Target, a DUF306 domain-containing protein from Yersiniaceae (possibly a single domain of it): MKKVFILIFGAVITMSSYASNEYYCKTAIKTDRTIKSVAKDRAWLGIIKVTDYGNGFTVHFDGHYNMQDFDSGKISPVGQKGHMNIKTESDSSITEYFKYDSTYRLFNYVNNKKRFDLNLYACESKDGTLIKKL

Starting binder, a 119-residue nanobody: QVQLAETGGGLVQPGGARTLSCAASESISSIYIMGWYRQAPGKPRELVAEIFIDGFTMYGDSLKGRFTISRDNAANTVNLQMNNLAPEDTALYYCNALEIRDKKLNEYWGQGTQVTVSS

Structure prediction before any mutation:
């Protein structure tokens, strides 16, 4: 095995092959934290696409649900198994982004009040393979 | 259909503790969100705590860290430990579960268990 070439090309290939994966999350539950009626605050959004670029991810709505895409930016370790980032979306809006095992989660706040949370489960690659633990 | 049964309510002295338990008629290991809500007389039902299928938890703002939700998959229960109880915690406590079945989000509620903290 040619370690010098393999490690150089392996590192580049590994970073390239690990840098971006597309997942389809079959269970996406949005909870509207501004609605006081418990029966109407939850929605299943159907299948949501996530682009996972290794050190961050983008949740794609493609304009559906009156929502633009949410990009985590660079996520950093938190606790023992999680990665997170807190990102300013606008003057009045911030979002906390979490990746934990095979789950993506965001909490959005507007004017320092909880607006919604989104929880994404059962995320599979295009060929149906679920996200494995890293 | 998931059926939920709450136990553990009753009369409690101020400063006391109590554990509520919610037993489910089906395995909770596949239920995405389970939680506890409460309703005091003349007030809307409010979130107490939620636990997600991946173990993540959330709490209502009024709890100030006194309550803990946990899941026991072996006992098929979701439990609410309540500490340092006060008269304002007097309410009917409901268990709630969210499941996706037949491509629909299904929401289930228990009948509730009363917690009364003497003044």
């Amino acid at each position: 095995m040619k370690k010098v070439f393999i490690l150089i090309f392996g590192a580049v290939i590994t970073m390239s092959s690990y840098a971006s994966n597309e997942y389809y999350c079959k269970t996406a539950i949005k909870t509207d934290r501004t609605i006081k009626s418990v029966a109407k605050d939850r929605a299943w959004l159907g299948i949501i696409k996530v682009t996972d670029y290794g050190n961050g991810f983008t949740v794609h709505f493609d304009g559906h649900y009156n929502m633009q895409d949410f990009d985590s930016g660079k996520i950093s370790p938190v606790g023992q198994k999680g990665h997170m980032n807190i990102k300013t979306e606008s003057d009045s809006s911030i979002t906390e982004y979490f990746k934990y095992d095979s789950t993506y989660r965001l909490f959005n706040y507007v004017n320092n009040k909880k607006r919604f949370d989104l929880n994404l489960y059962a995320c599979e690659s295009k060929d149906g393979t679920l996200i494995k633990k890293l | 259909q998931v059926q939920l049964a709450e136990t553990g309510g009753g009369l409690v002295q101020p400063g006391g503790a109590r554990t509520l338990s919610c037993a489910a008629s089906e395995s909770i290991s596949s239920i995405y969100i389970m939680g506890w809500y409460r309703q005091a007389p003349g007030k809307p039902r409010e979130l107490v705590a939620e636990i997600f299928i991946d173990g993540f938890t959330m709490y209502g703002d009024s709890l100030k860290g006194r309550f803990t939700i946990s899941r026991d998959n072996a006992a098929n229960t979701v439990n609410l430990q309540m500490n340092n109880l006060a008269p304002e915690d007097t309410a009917l406590y409901y268990c709630n579960a969210l499941e996706i079945r037949d491509k629909k989000l299904n929401e289930y509620w228990g009948q509730g268990t009363q917690v009364t903290v003497s003044s």

The site lay mainly on target strands, including T27, I29, R42 to W44, R105, F107, N119 and Y121, with loop residues such as R33 and V38 also taking part. All three CDRs and the binder's framework residues Y37 and W109 touched it. Numbering is sequential along each chain and follows no antibody scheme.

Every structure and binding effect described here was computed, not measured. Each design was made from, and compared with, the best one so far, called the reference.

## Design 1

F52H altered a CDR2 residue that rested against target N119. The result was a better predicted binder, which became the reference. H52 hydrogen-bonded to target Y121 and binder D54 reached target T103, while binder Y32 and M58 lost touch with target I29 and R33, respectively. Histidine probably suited this polar patch by keeping a flat ring while adding a hydrogen bond.

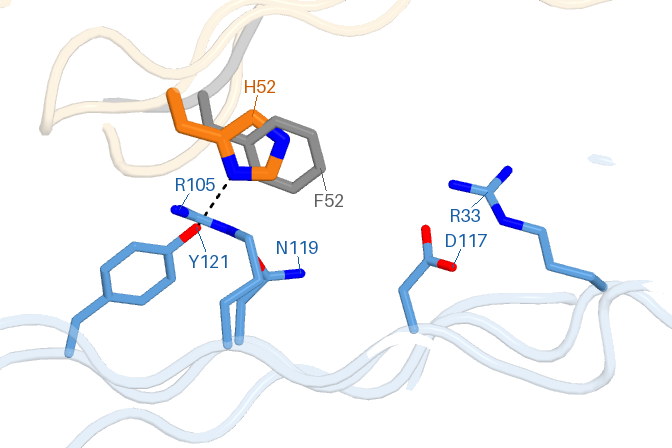
F52H near target R33, R105, D117, N119 and Y121, with the old side chain gray, the new one orange and target residues blue. Throughout, dashed lines are the polar contacts of just the one model drawn; the description keeps to bonds found in a majority of the models.

## Design 2

H52L replaced the histidine bonded to target Y121. With this substitution, the complex was predicted to form far less readily. L52 lay against target R105, and binder D54 lost its contact with target T103. Leucine offers neither a ring nor a polar group, which may explain the size of the loss.

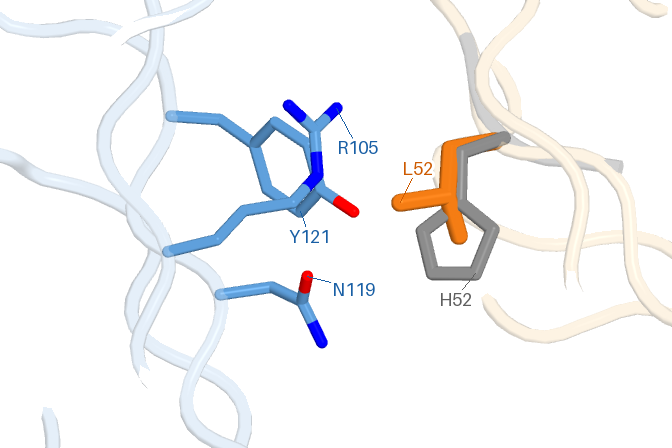
H52L with target R105, N119 and Y121.

## Design 3

F56K changed the CDR2 phenylalanine lying against target R105 and F107. The binder ended up binding far worse in the prediction. No reliable placement emerged for K56, so its contacts could not be described. Removing the ring and bringing a positive charge near R105 were both plausible causes.

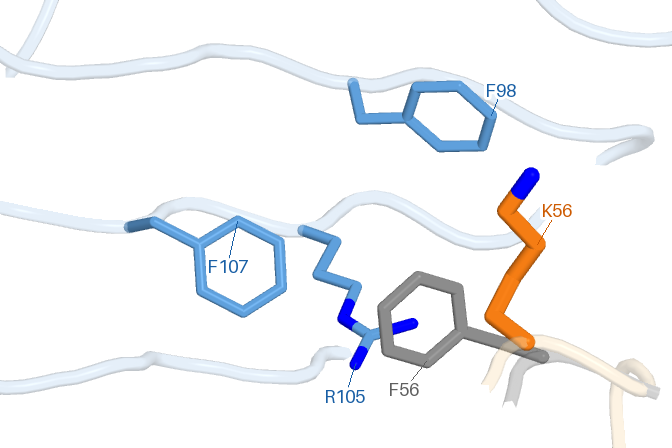
F56K with target F98, R105 and F107.

## Design 4

L98Y enlarged a CDR3 side chain in contact with target R42. It gave a better predicted binder and was retained alongside H52. Y98 still met R42, where an aromatic face may complement arginine better than leucine does. Binder I33 also reached R42, and binder Y32 and L105 reached target I29, although binder N96 lost a hydrogen bond to R42.

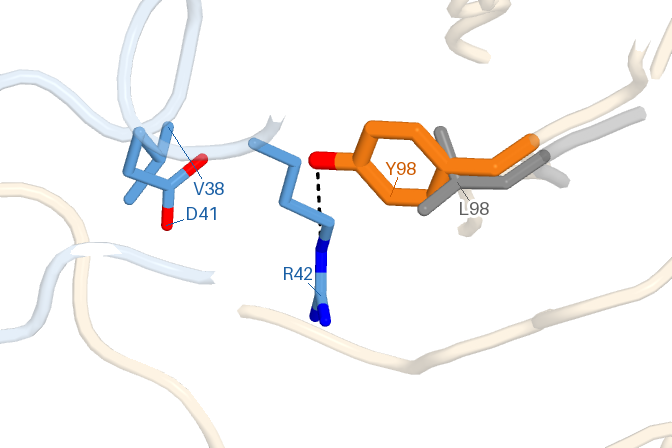
L98Y with target V38, D41 and R42.

## Design 5

D102G removed a CDR3 side chain that had no persistent contact with the target. The complex was expected to form about as readily, and the reference stood. G102 also stayed clear of the target, suggesting that this position contributed little.

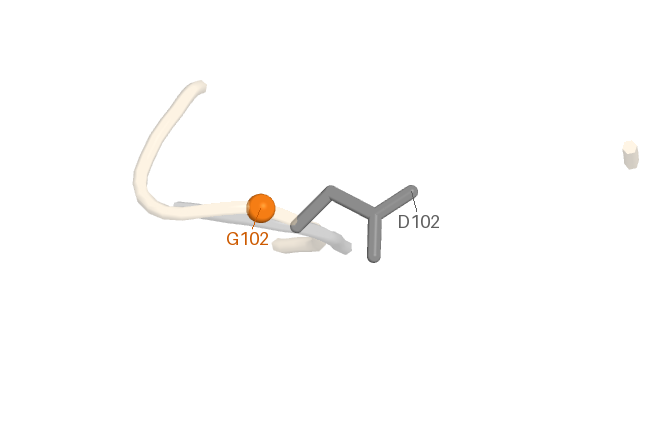
D102G, with no target residue near enough to be drawn.

## Design 6

E107D shortened a CDR3 residue that touched target A39 and lay near the similarly charged target D41. Modelled binding remained about as before, and E107 was kept. D107 only grazed A39. Either that contact mattered little, or its weakening was offset by less repulsion from D41.

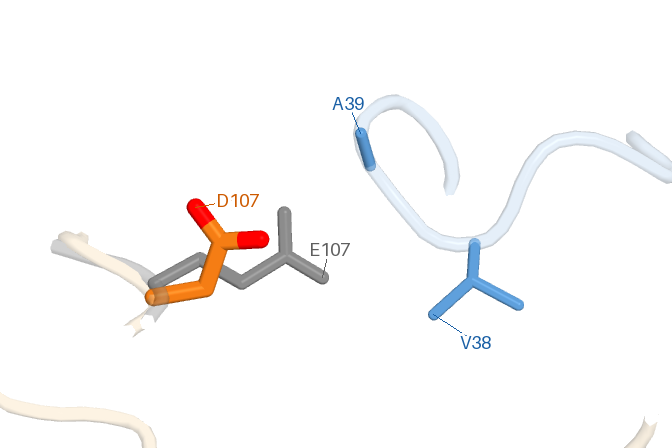
E107D with target V38 and A39.

## Design 7

H52L was tested again, now in the presence of Y98, where H52 still hydrogen-bonded to target Y121. The outcome was a far worse predicted binder. This time L52 rested on target N119. Leucine thus fared poorly in both backgrounds, whichever neighbor it touched, pointing to the loss of histidine's polar ring as the cause.

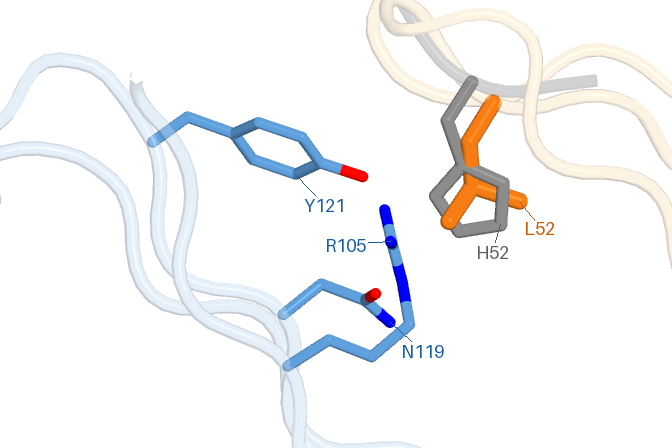
H52L in the Y98 background, with target R105, N119 and Y121.

## Design 8

I33V trimmed a CDR1 side chain that touched target I29 and R42. The complex was predicted to form less readily. V33 made only marginal contact with either residue, and a contact gained between binder D54 and target Y121 did not compensate. Isoleucine's extra carbon probably helped fill the space between I29 and R42.

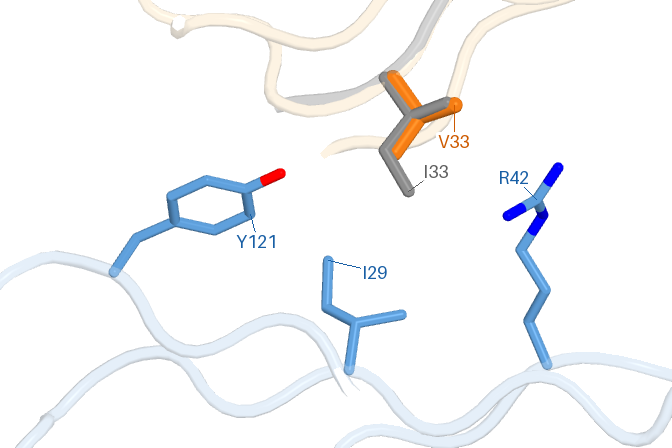
I33V with target I29, R42 and Y121.

## Design 9

I33D put an acid in place of the same isoleucine, next to target I29 and R42. Here the binder was computed to bind worse. D33 formed a salt bridge with R42 but no longer touched I29, while binder M58 regained target R33. As with valine, lost nonpolar packing was the likely cost, and the charge pair apparently could not repay it.

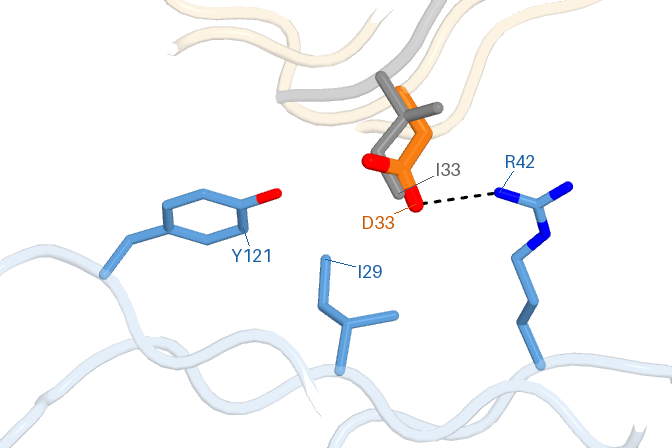
I33D with target I29, R42 and Y121.

## Design 10

F56Y added a hydroxyl to the ring lying against target R105 and F107. There was essentially no change in predicted binding, so F56 remained. Y56 kept both contacts, suggesting that the ring did the work and the hydroxyl was merely tolerated.

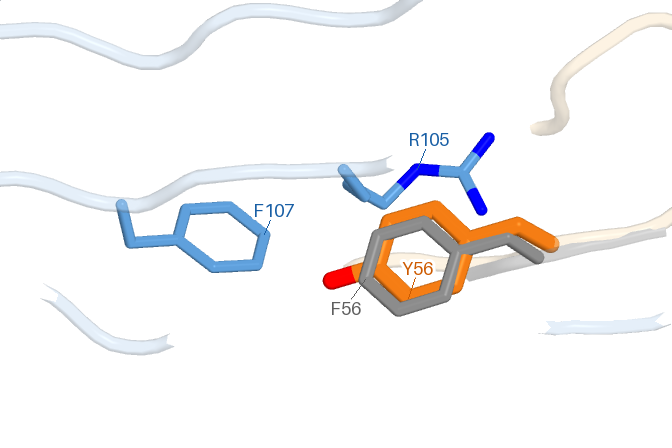
F56Y with target R105 and F107.

## Design 11

Y98F took the hydroxyl off the ring beside target R42. The modelled complex formed about as readily, leaving the reference unchanged. F98 maintained the contact with R42, so tyrosine's advantage over leucine probably did not depend on its hydroxyl.

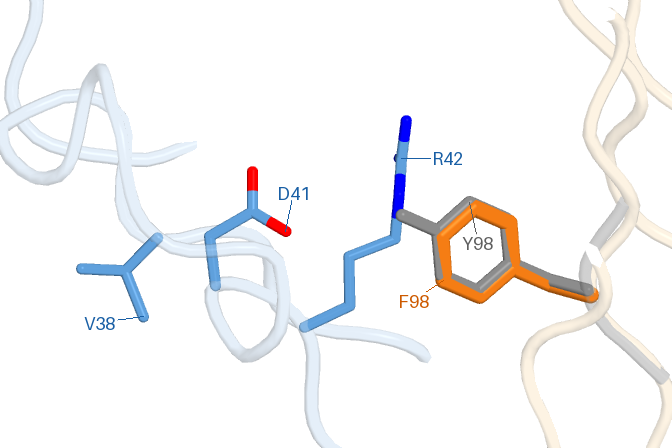
Y98F with target V38, D41 and R42.

## Design 12

Y98D exchanged that same ring at target R42 for a short acid. The binder was expected to bind about as well as before, and Y98 was kept. D98 formed salt bridges with target K40 and R42. Binder E107 also paired with K40 and binder M58 touched target R33, whereas binder L105 left target A43. This basic patch seemed to accept either an aromatic face or an opposite charge.

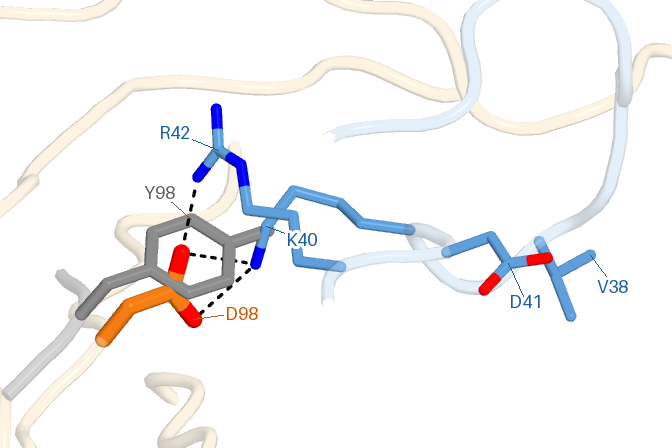
Y98D with target V38, K40, D41 and R42.

## Design 13

F56Q placed a neutral amide where the ring had met target R105 and F107. It yielded a worse predicted binder. Q56 touched target Y100 in place of those residues, and binder M58 contacted target R33. Because glutamine is uncharged, the result suggested that losing the ring was costly in itself.

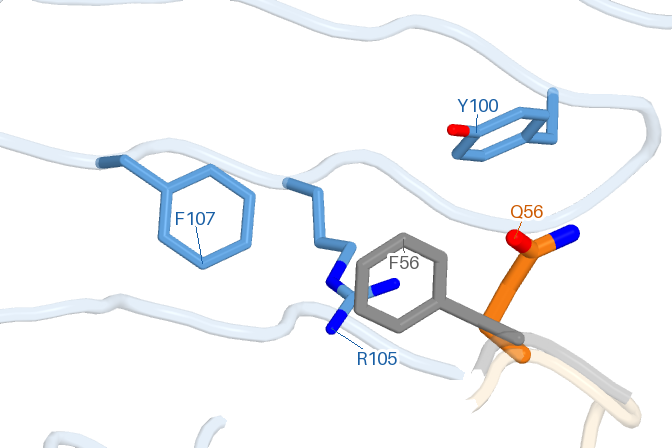
F56Q with target Y100, R105 and F107.

## Design 14

H52N substituted an amide for the ring bonded to target Y121. The complex was computed to form less readily. N52 nevertheless hydrogen-bonded to both target N119 and Y121, so hydrogen bonding alone did not explain the preference for histidine. Taken with phenylalanine and leucine, this implied that ring shape and polarity both mattered.

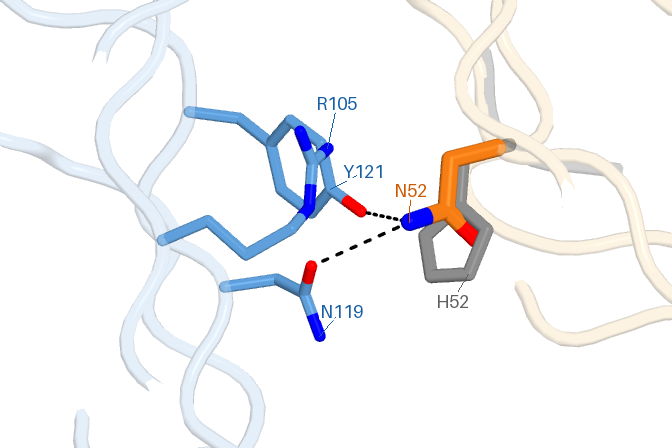
H52N with target R105, N119 and Y121.

## Design 15

K104I changed a CDR3 lysine that only brushed target W44. Predicted binding ended up about the same, and the substitution was not adopted. I104 made no lasting contact with the target, although binder I100 reached target I29. The position appeared too peripheral for a hydrophobic side chain to help.

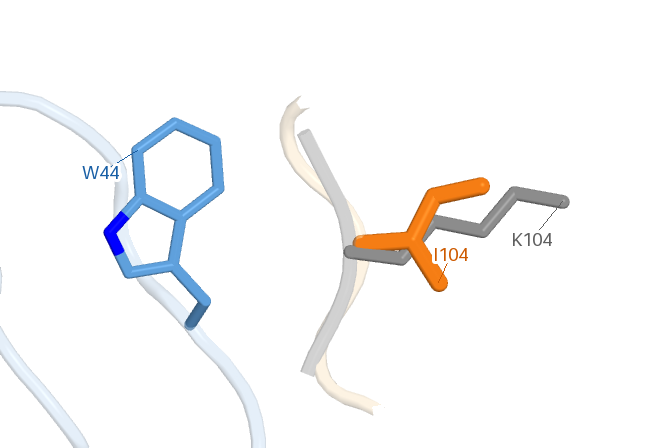
K104I with target W44.

## Design 16

Y32T shrank a CDR1 residue that hydrogen-bonded to target T27 and rested against T27, I29 and Y121. Predicted binding showed no real change, and the reference stood. T32 retained only Y121, and binder I33 lost target I29. However, binder H52 and D54 gained packing against Y121, and binder M58 touched target R33. These gains may have balanced the losses.

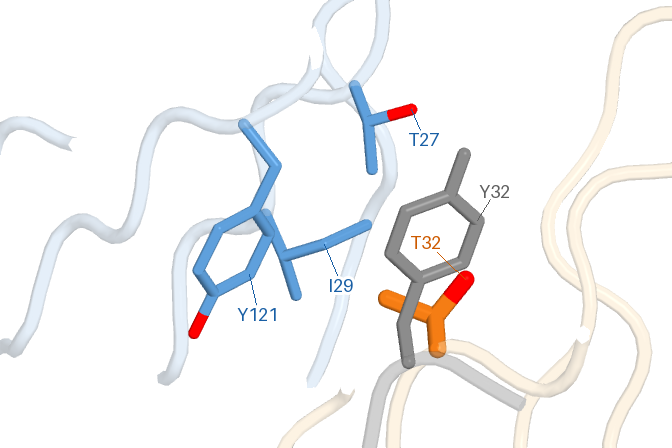
Y32T with target T27, I29 and Y121.

## Design 17

Y32P replaced the same tyrosine, with its hydrogen bond to target T27 and its contacts with I29 and Y121. The complex was predicted to form more readily, and this design became the reference. P32 touched only T27, but binder H52 now nestled against target N119 and Y121, and binder D54 against Y121.

Removing tyrosine may have let CDR2 settle closer, yet threonine had allowed similar contacts without a benefit. Unlike threonine, proline preserved the contact between binder I33 and target I29, and it may also have stiffened CDR1. The contacts alone did not settle the reason.

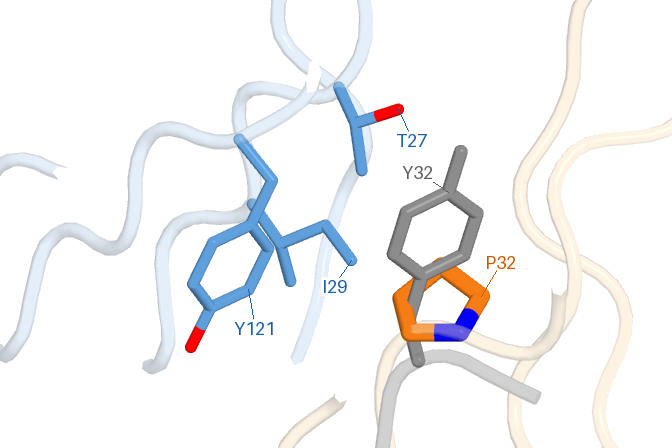
Y32P with target T27, I29 and Y121.

## Design 18

F56D introduced an acid in place of the ring against target R105 and F107. Binding in the model ended up far worse. D56 touched R105 and formed a salt bridge with it, but the contact with F107 disappeared, as did that between binder H52 and target N119. A complementary charge apparently could not replace aromatic packing here.

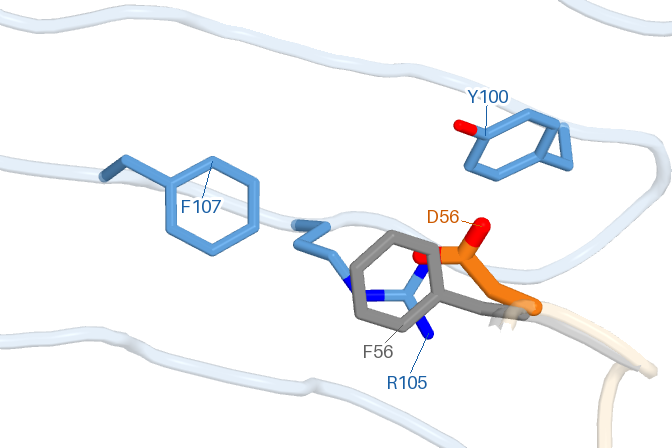
F56D with target Y100, R105 and F107.

## Final design and preferences of the site

The best design overall was design 17, Y32P/F52H/L98Y. Its predicted binding was far better than that of the starting nanobody, and its interface was modelled with confidence.

Final sequence: QVQLAETGGGLVQPGGARTLSCAASESISSIPIMGWYRQAPGKPRELVAEIHIDGFTMYGDSLKGRFTISRDNAANTVNLQMNNLAPEDTALYYCNAYEIRDKKLNEYWGQGTQVTVSS

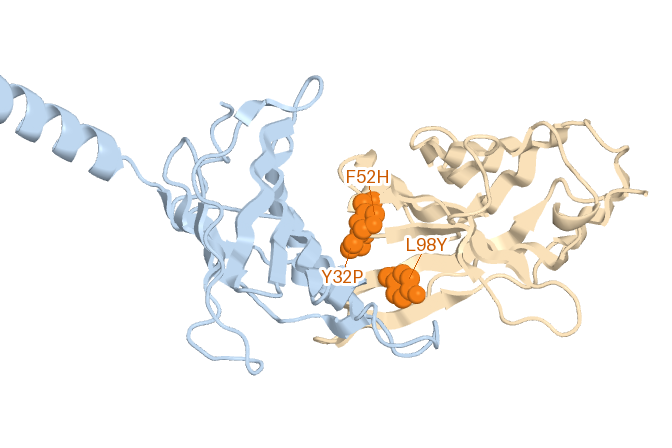
The final complex, with the target pale blue, the binder pale orange and the side chains that differ from the start as orange spheres.

The predictions favored an aromatic ring, phenylalanine or tyrosine, at binder position 56 against target R105 and F107. At position 52 they favored histidine, a polar ring able to lie against target N119 and Y121 and hydrogen-bond to the latter. Isoleucine was preferred at 33, spanning target I29 and R42, and proline at 32, beside target T27. Position 98, facing target R42, did best with tyrosine, though phenylalanine and aspartate served about equally.

The final interface also included salt bridges from binder E50 to target R42 and from binder D54 to target R105. Binder I53 touched target Y121, binder I100, K103 and L105 covered the region around target I29 and R42 to W44, and framework Y37 and W109 met target V38. None of these binder residues was varied, so their requirements remained untested. The substitutions tried at 102, 104 and 107 made little difference.

The predictions argued against lysine, glutamine or aspartate at 56, leucine or asparagine at 52, and valine or aspartate at 33. Although the site was rich in arginine, trading a well-packed side chain for a salt bridge never improved predicted binding: it broke even at 98 and lost ground at 33 and 56.